Biochemist: The target is an HTH domain-containing protein from Thermoplasmata, possibly just one domain of it: MKNYLELSDIFHEKSMEERMVDLASRFKVYRKKAKLTQLELADRSGVSYGSIKRFERTGRISLESLWQLASAVGCDDQLDRIFSAPPLTADDLRG

The starting binder is an antibody Fv, numbered sequentially along each chain: VH: EVQLVESGAEVKKPGSSVKVSCKASGGTSSSSQFSWVRQAPGQGLEWMGRINRFMGLARYAQKFQGRVTITADESTSTAYMELSSLRSEDTAVYYCARFNNKRGGGGLYYWGQGTTVTVSS VL: QSALTQPASVSGSLGQSVTISCTGTSSDIGDIDPVSWYQQHPGKAPNLMIYDTKRASGVSNRFSGSKSGNTASLTISGLQAEDEADYYCSSYDGNNKLVFGGGTKLTVL

Where do they meet?

Structural biologist: Around the target's G46–S48 loop and nearby helices. I call antibody residues heavy or light; the rest are the target's. The heavy chain covers E40, A42 through G46, E64, Q68 and S71, while the light chain meets V47 through Y49, K53 and S65. Every structure and binding effect here comes from computation rather than experiment.

Biochemist: The first step changes heavy Q to K at position 33, heavy N to Q at 52, and light N to H at 96. Heavy Q33 hydrogen-bonds to the A42 and D43 backbone, heavy N52 to R44's backbone, and light N96 to S48's backbone and S65. Does this favour binding?

Structural biologist: It is predicted to disfavour binding strongly. No reliable pose emerges. Backbone hydrogen bonds probably demand precise reach, but no single change can be blamed.

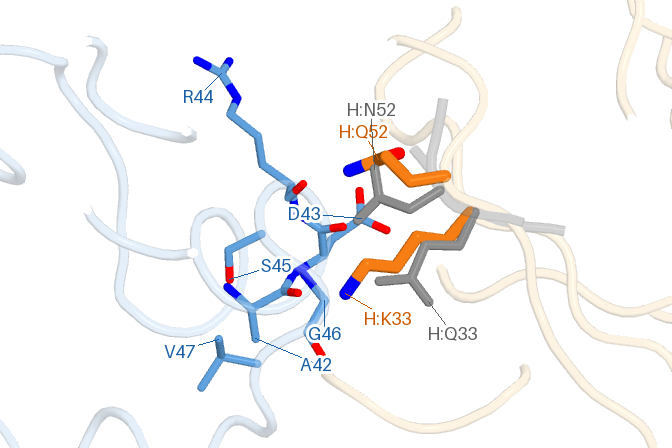
Heavy N52Q and Q33K, overlaid on the earlier pose near A42–V47, with old side chains gray, new ones orange and the target blue. The close-ups each come from a single predicted structure, whose polar contacts are dashed; the description keeps to bonds found in a majority of the models.

Biochemist: Light P34 rests against Y49. Is the variant with P to L at position 34 a stronger binder?

Structural biologist: No, it is predicted to be weaker. Its placement is uncertain, though leucine may be too bulky there.

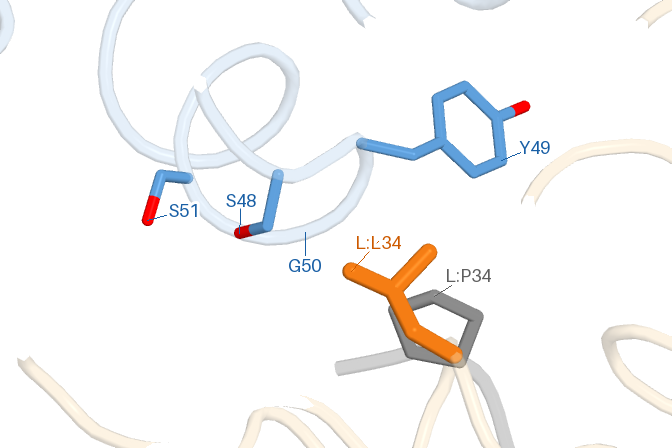
Light P34L, overlaid on the earlier pose beside S48–S51.

Biochemist: Light I32 grazes G50 and R54. With I to Y at position 32, which way would binding move?

Structural biologist: Upward, in the prediction, making this the running best. Tyrosine packs against and hydrogen-bonds to R57, so its ring and hydroxyl probably suit this basic patch. Elsewhere, heavy N101 engages D43, and heavy K102 forms a salt bridge with E40.

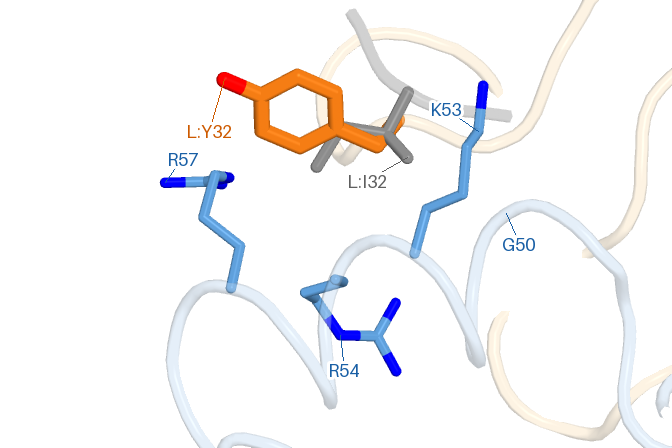
Light I32Y with G50, K53, R54 and R57.

Biochemist: Next come heavy M to L at position 55, F to P at 99, and N to V at 101. The methionine touches S45 and S71, the phenylalanine D43, and the asparagine E40 and D43. Should this bind worse?

Structural biologist: No, it is expected to bind better, and all three carry forward. Heavy L55 adds Q68, heavy V101 covers L39, E40 and D43, and heavy P99 only skims D43. Other contacts shift, and the E40 and K53 salt bridges disappear. Better nonpolar packing may compensate, though the contributions cannot be separated.

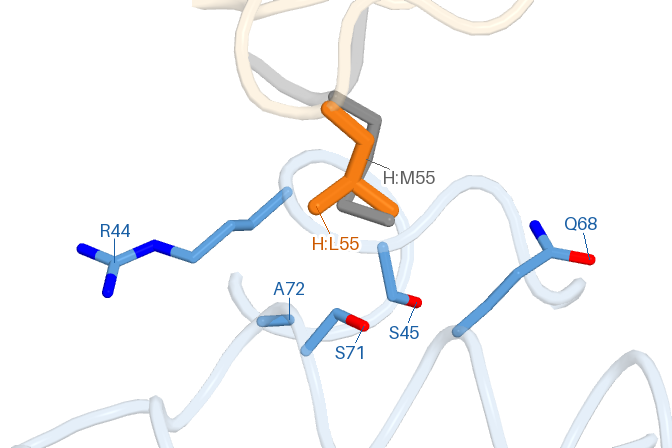
Heavy M55L with S45, Q68 and S71.

Biochemist: Heavy N52 now hydrogen-bonds to the D43 and R44 backbone, and light P34 touches Y49. Does heavy N to T at position 52, with light P to A at 34, favour binding?

Structural biologist: It favours predicted binding, and both join the running best. Each new residue makes only faint contact. Heavy Q33 regains a hydrogen bond to A42's backbone and packs against D43, while light D33 loses hydrogen bonds to S48 and G50. These contacts don't clearly explain the gain.

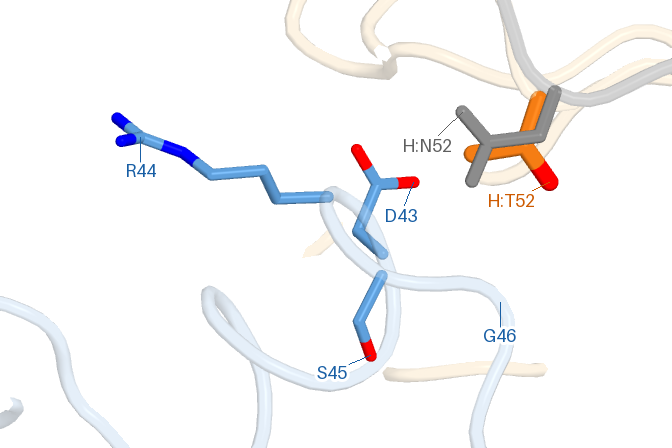
Heavy N52T beside D43–G46.

Biochemist: Take heavy S to R at position 32 and F to M at 54. The serine contacts D43; the phenylalanine lies against R44 and A72. Is this variant stronger?

Structural biologist: No, it is modelled as weaker. Heavy R32 keeps the backbone hydrogen bond to D43 but brings positive charge against R44, and heavy M54 finds no stable contact. Either could hurt.

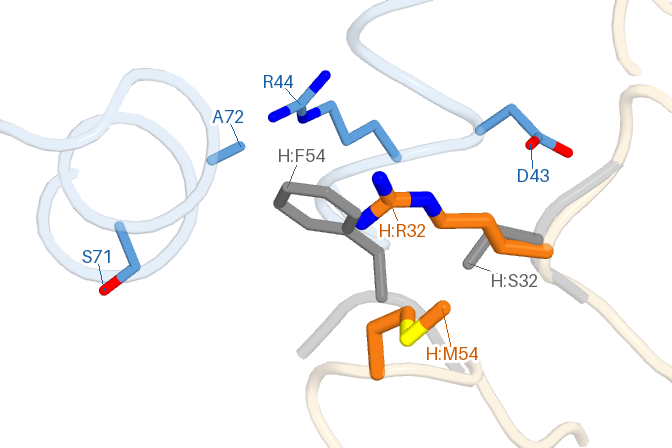
Heavy S32R and F54M with D43, R44 and A72.

Biochemist: Suppose the running best acquires only heavy F to R at position 54, replacing that ring against R44 and A72. Where does binding go?

Structural biologist: Downward, by prediction. Arginine still touches R44 but loses A72. Like charges probably repel where a neutral ring lies comfortably.

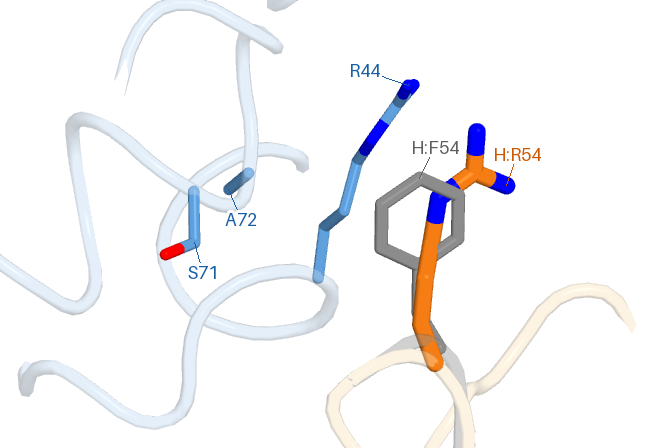
Heavy F54R with R44, S71 and A72.

Biochemist: Now heavy S to F at position 30, T to S at 52, and R to G at 59. The serine grazes D43 and the threonine D43–G46; the arginine forms a salt bridge with E64 and hydrogen-bonds to Q68. Should this bind worse?

Structural biologist: Yes, it is computed to be worse. Heavy F30 stays peripheral and heavy S52 hydrogen-bonds to R44's backbone, but heavy G59 reaches neither of arginine's partners. That loss is a plausible cause, though not isolated.

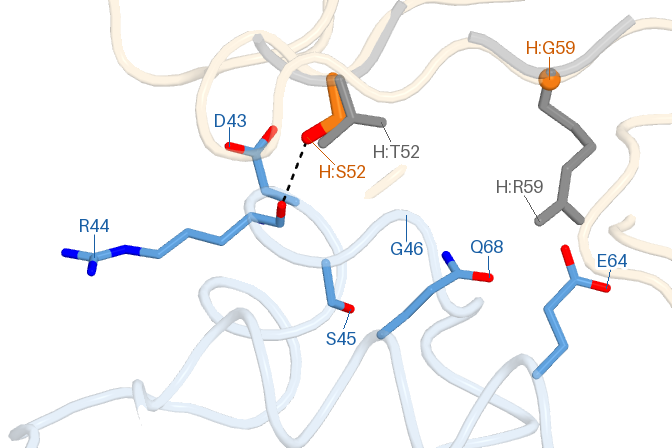
Heavy T52S and R59G with R44, E64 and Q68.

Biochemist: Consider heavy L to T at position 55, light Y to D at 32, and light D to F at 52. The leucine touches S45, Q68 and S71; the tyrosine now covers G50, K53, R54 and R57; the aspartate grazes Y49 and K53. Is that favourable?

Structural biologist: It strongly disfavours predicted binding, with no dependable pose. Losing packing in both chains may contribute.

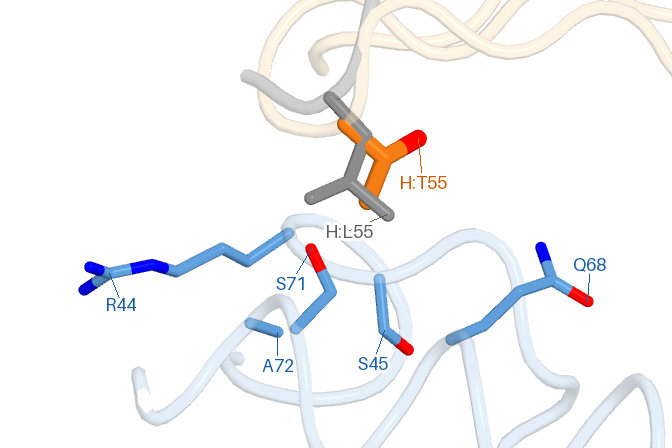
Heavy L55T with S45, Q68 and S71.

Biochemist: Is heavy L to V at position 55 alone, at that same S45, Q68 and S71 patch, stronger?

Structural biologist: No, it is predicted to bind about as well, so leucine stays. Valine trades Q68 for A72, and heavy T52 settles against S45 and G46. Either branched hydrophobic side chain seems adequate.

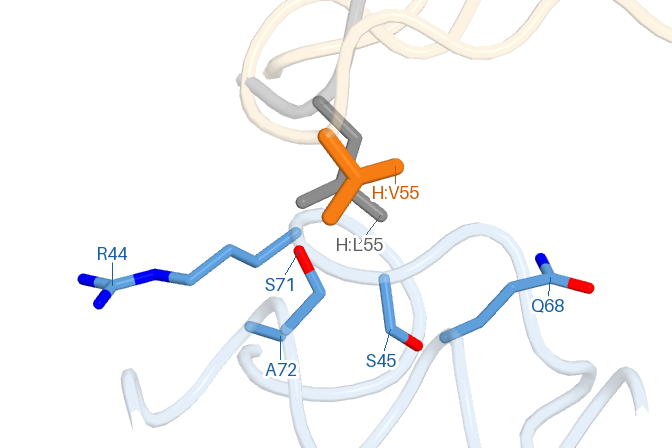
Heavy L55V with S45, Q68, S71 and A72.

Biochemist: Light D52 only brushes Y49 and K53. Which way would D to S at position 52 move binding?

Structural biologist: Downward, as modelled. Serine brushes just Y49. Such faint contacts explain little, but aspartate may attract K53 at a distance.

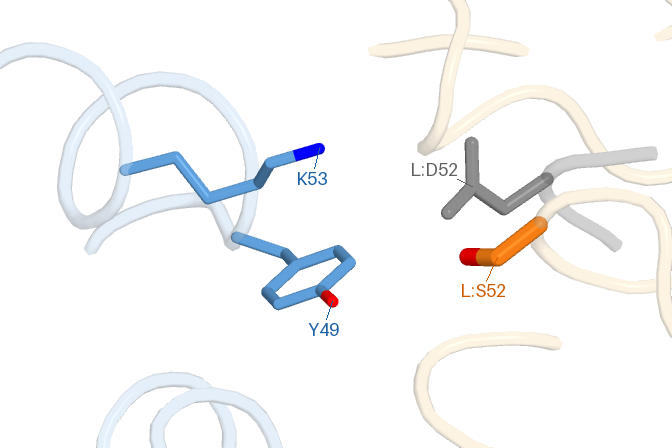
Light D52S with Y49 and K53.

Biochemist: Heavy S31 hydrogen-bonds to D43. Should heavy S to I at position 31, with light D to P at 52 beside Y49 and K53, bind worse?

Structural biologist: Yes, far worse in the prediction, and the pose is unresolved. Isoleucine lacks the hydroxyl, while proline removes a charge and constrains the backbone; either might matter.

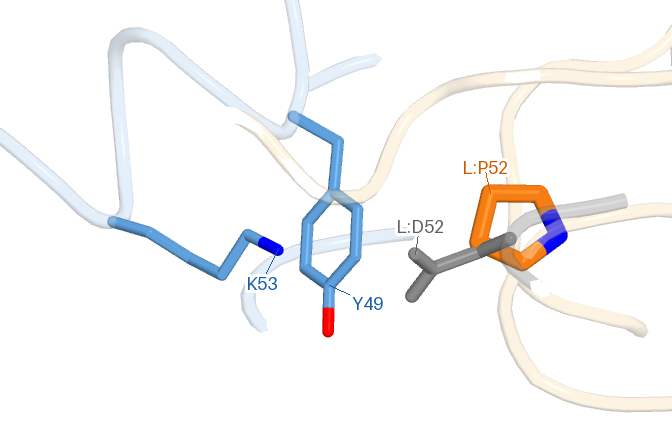
Light D52P, overlaid on the earlier pose near Y49 and K53.

Biochemist: Heavy S30 scarcely reaches D43. Does S to Y at position 30 favour or disfavour binding?

Structural biologist: Neither, by prediction, so serine stays. Tyrosine also hardly meets D43, suggesting this position lies at the interface's edge.

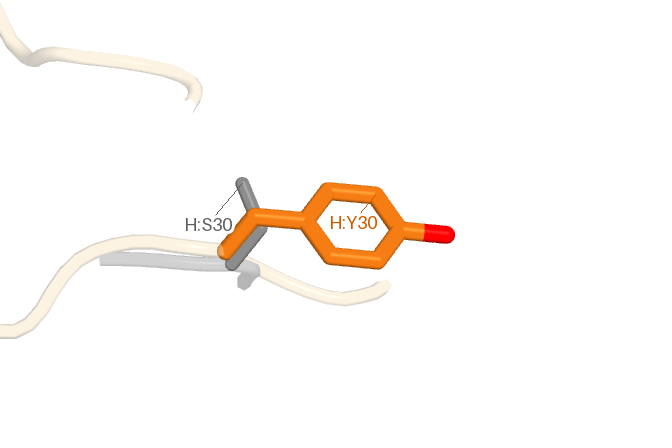
Heavy S30Y, with no target residue close enough to draw.

Biochemist: Heavy V101 sits against L39, E40 and D43. Does V to M at position 101 make a stronger binder?

Structural biologist: No, a weaker one is predicted. Methionine keeps L39 and D43 but loses E40, and heavy Q33 stops packing against D43. Compact valine probably fits better than a long, flexible chain.

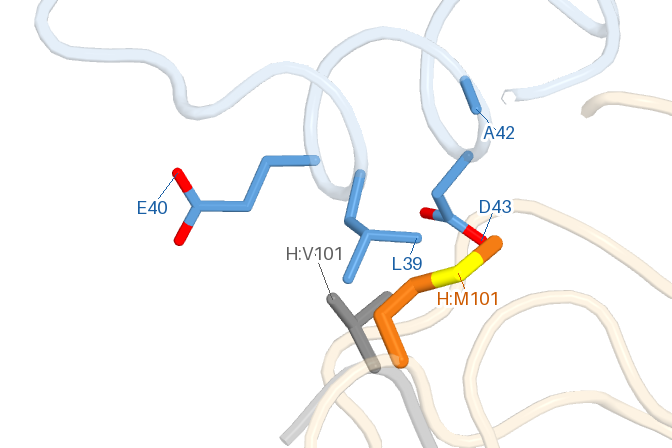
Heavy V101M with L39, E40 and D43.

Biochemist: Suppose heavy F to Q at position 54 accompanies light Y to W at 32 and light D to T at 33. The phenylalanine touches R44 and A72, the tyrosine G50, K53, R54 and R57, and the aspartate grazes G50. Where does binding move?

Structural biologist: Sharply downward, as computed. Without a trustworthy pose, I can only suggest lost packing at R44 or crowding by tryptophan.

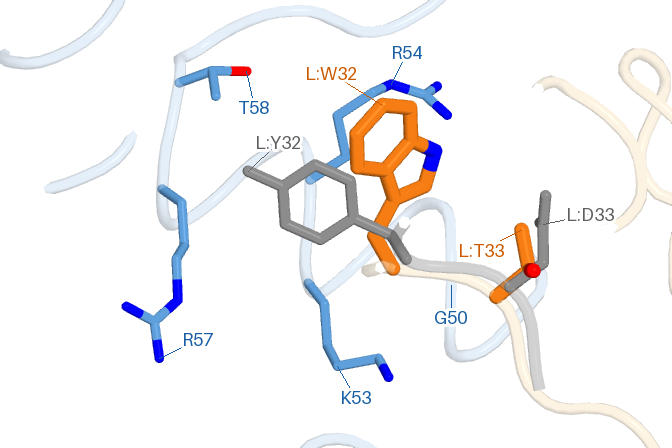
Light Y32W and D33T, overlaid on the earlier pose near G50, K53, R54 and R57.

Biochemist: Which design ranks highest overall?

Structural biologist: The one carrying heavy T52, L55, P99 and V101 with light Y32 and A34. It has a confidently modelled interface and is predicted to bind far better than the start: VH: EVQLVESGAEVKKPGSSVKVSCKASGGTSSSSQFSWVRQAPGQGLEWMGRITRFLGLARYAQKFQGRVTITADESTSTAYMELSSLRSEDTAVYYCARPNVKRGGGGLYYWGQGTTVTVSS VL: QSALTQPASVSGSLGQSVTISCTGTSSDIGDYDAVSWYQQHPGKAPNLMIYDTKRASGVSNRFSGSKSGNTASLTISGLQAEDEADYYCSSYDGNNKLVFGGGTKLTVL

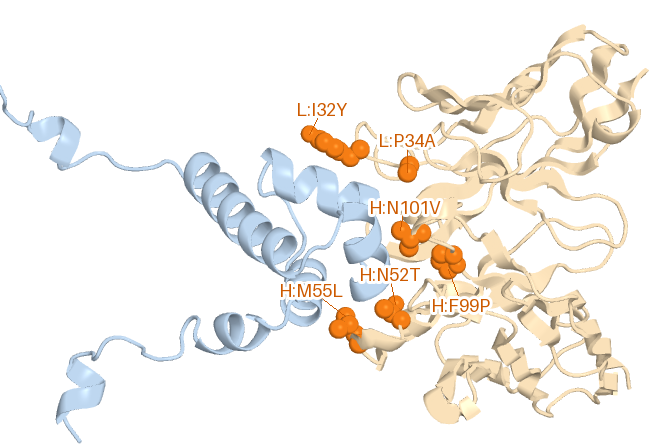
The final complex, with the target pale blue, the binder pale orange and changed side chains as orange spheres.

Biochemist: So what does this target want?

Structural biologist: The predictions favour a polar centre: heavy S31, S32 and Q33 hydrogen-bonding around D43, heavy R50 to G46's backbone, and light N96 to S48's backbone and S65. Around it they favour tyrosine at light 32 against the basic patch, phenylalanine at heavy 54 against R44, leucine or valine at heavy 55, and compact valine at heavy 101. Heavy L57 and light Y92 add packing against Q68 and S48. The preferred charges are complementary, with heavy R59 facing E64 and light D52 near K53.

They argue against positive charge beside R44, leucine at light 34, methionine at heavy 101, and removing light D52's charge. Support for the polar centre and heavy R59 is less direct, resting on modelled contacts and combined changes.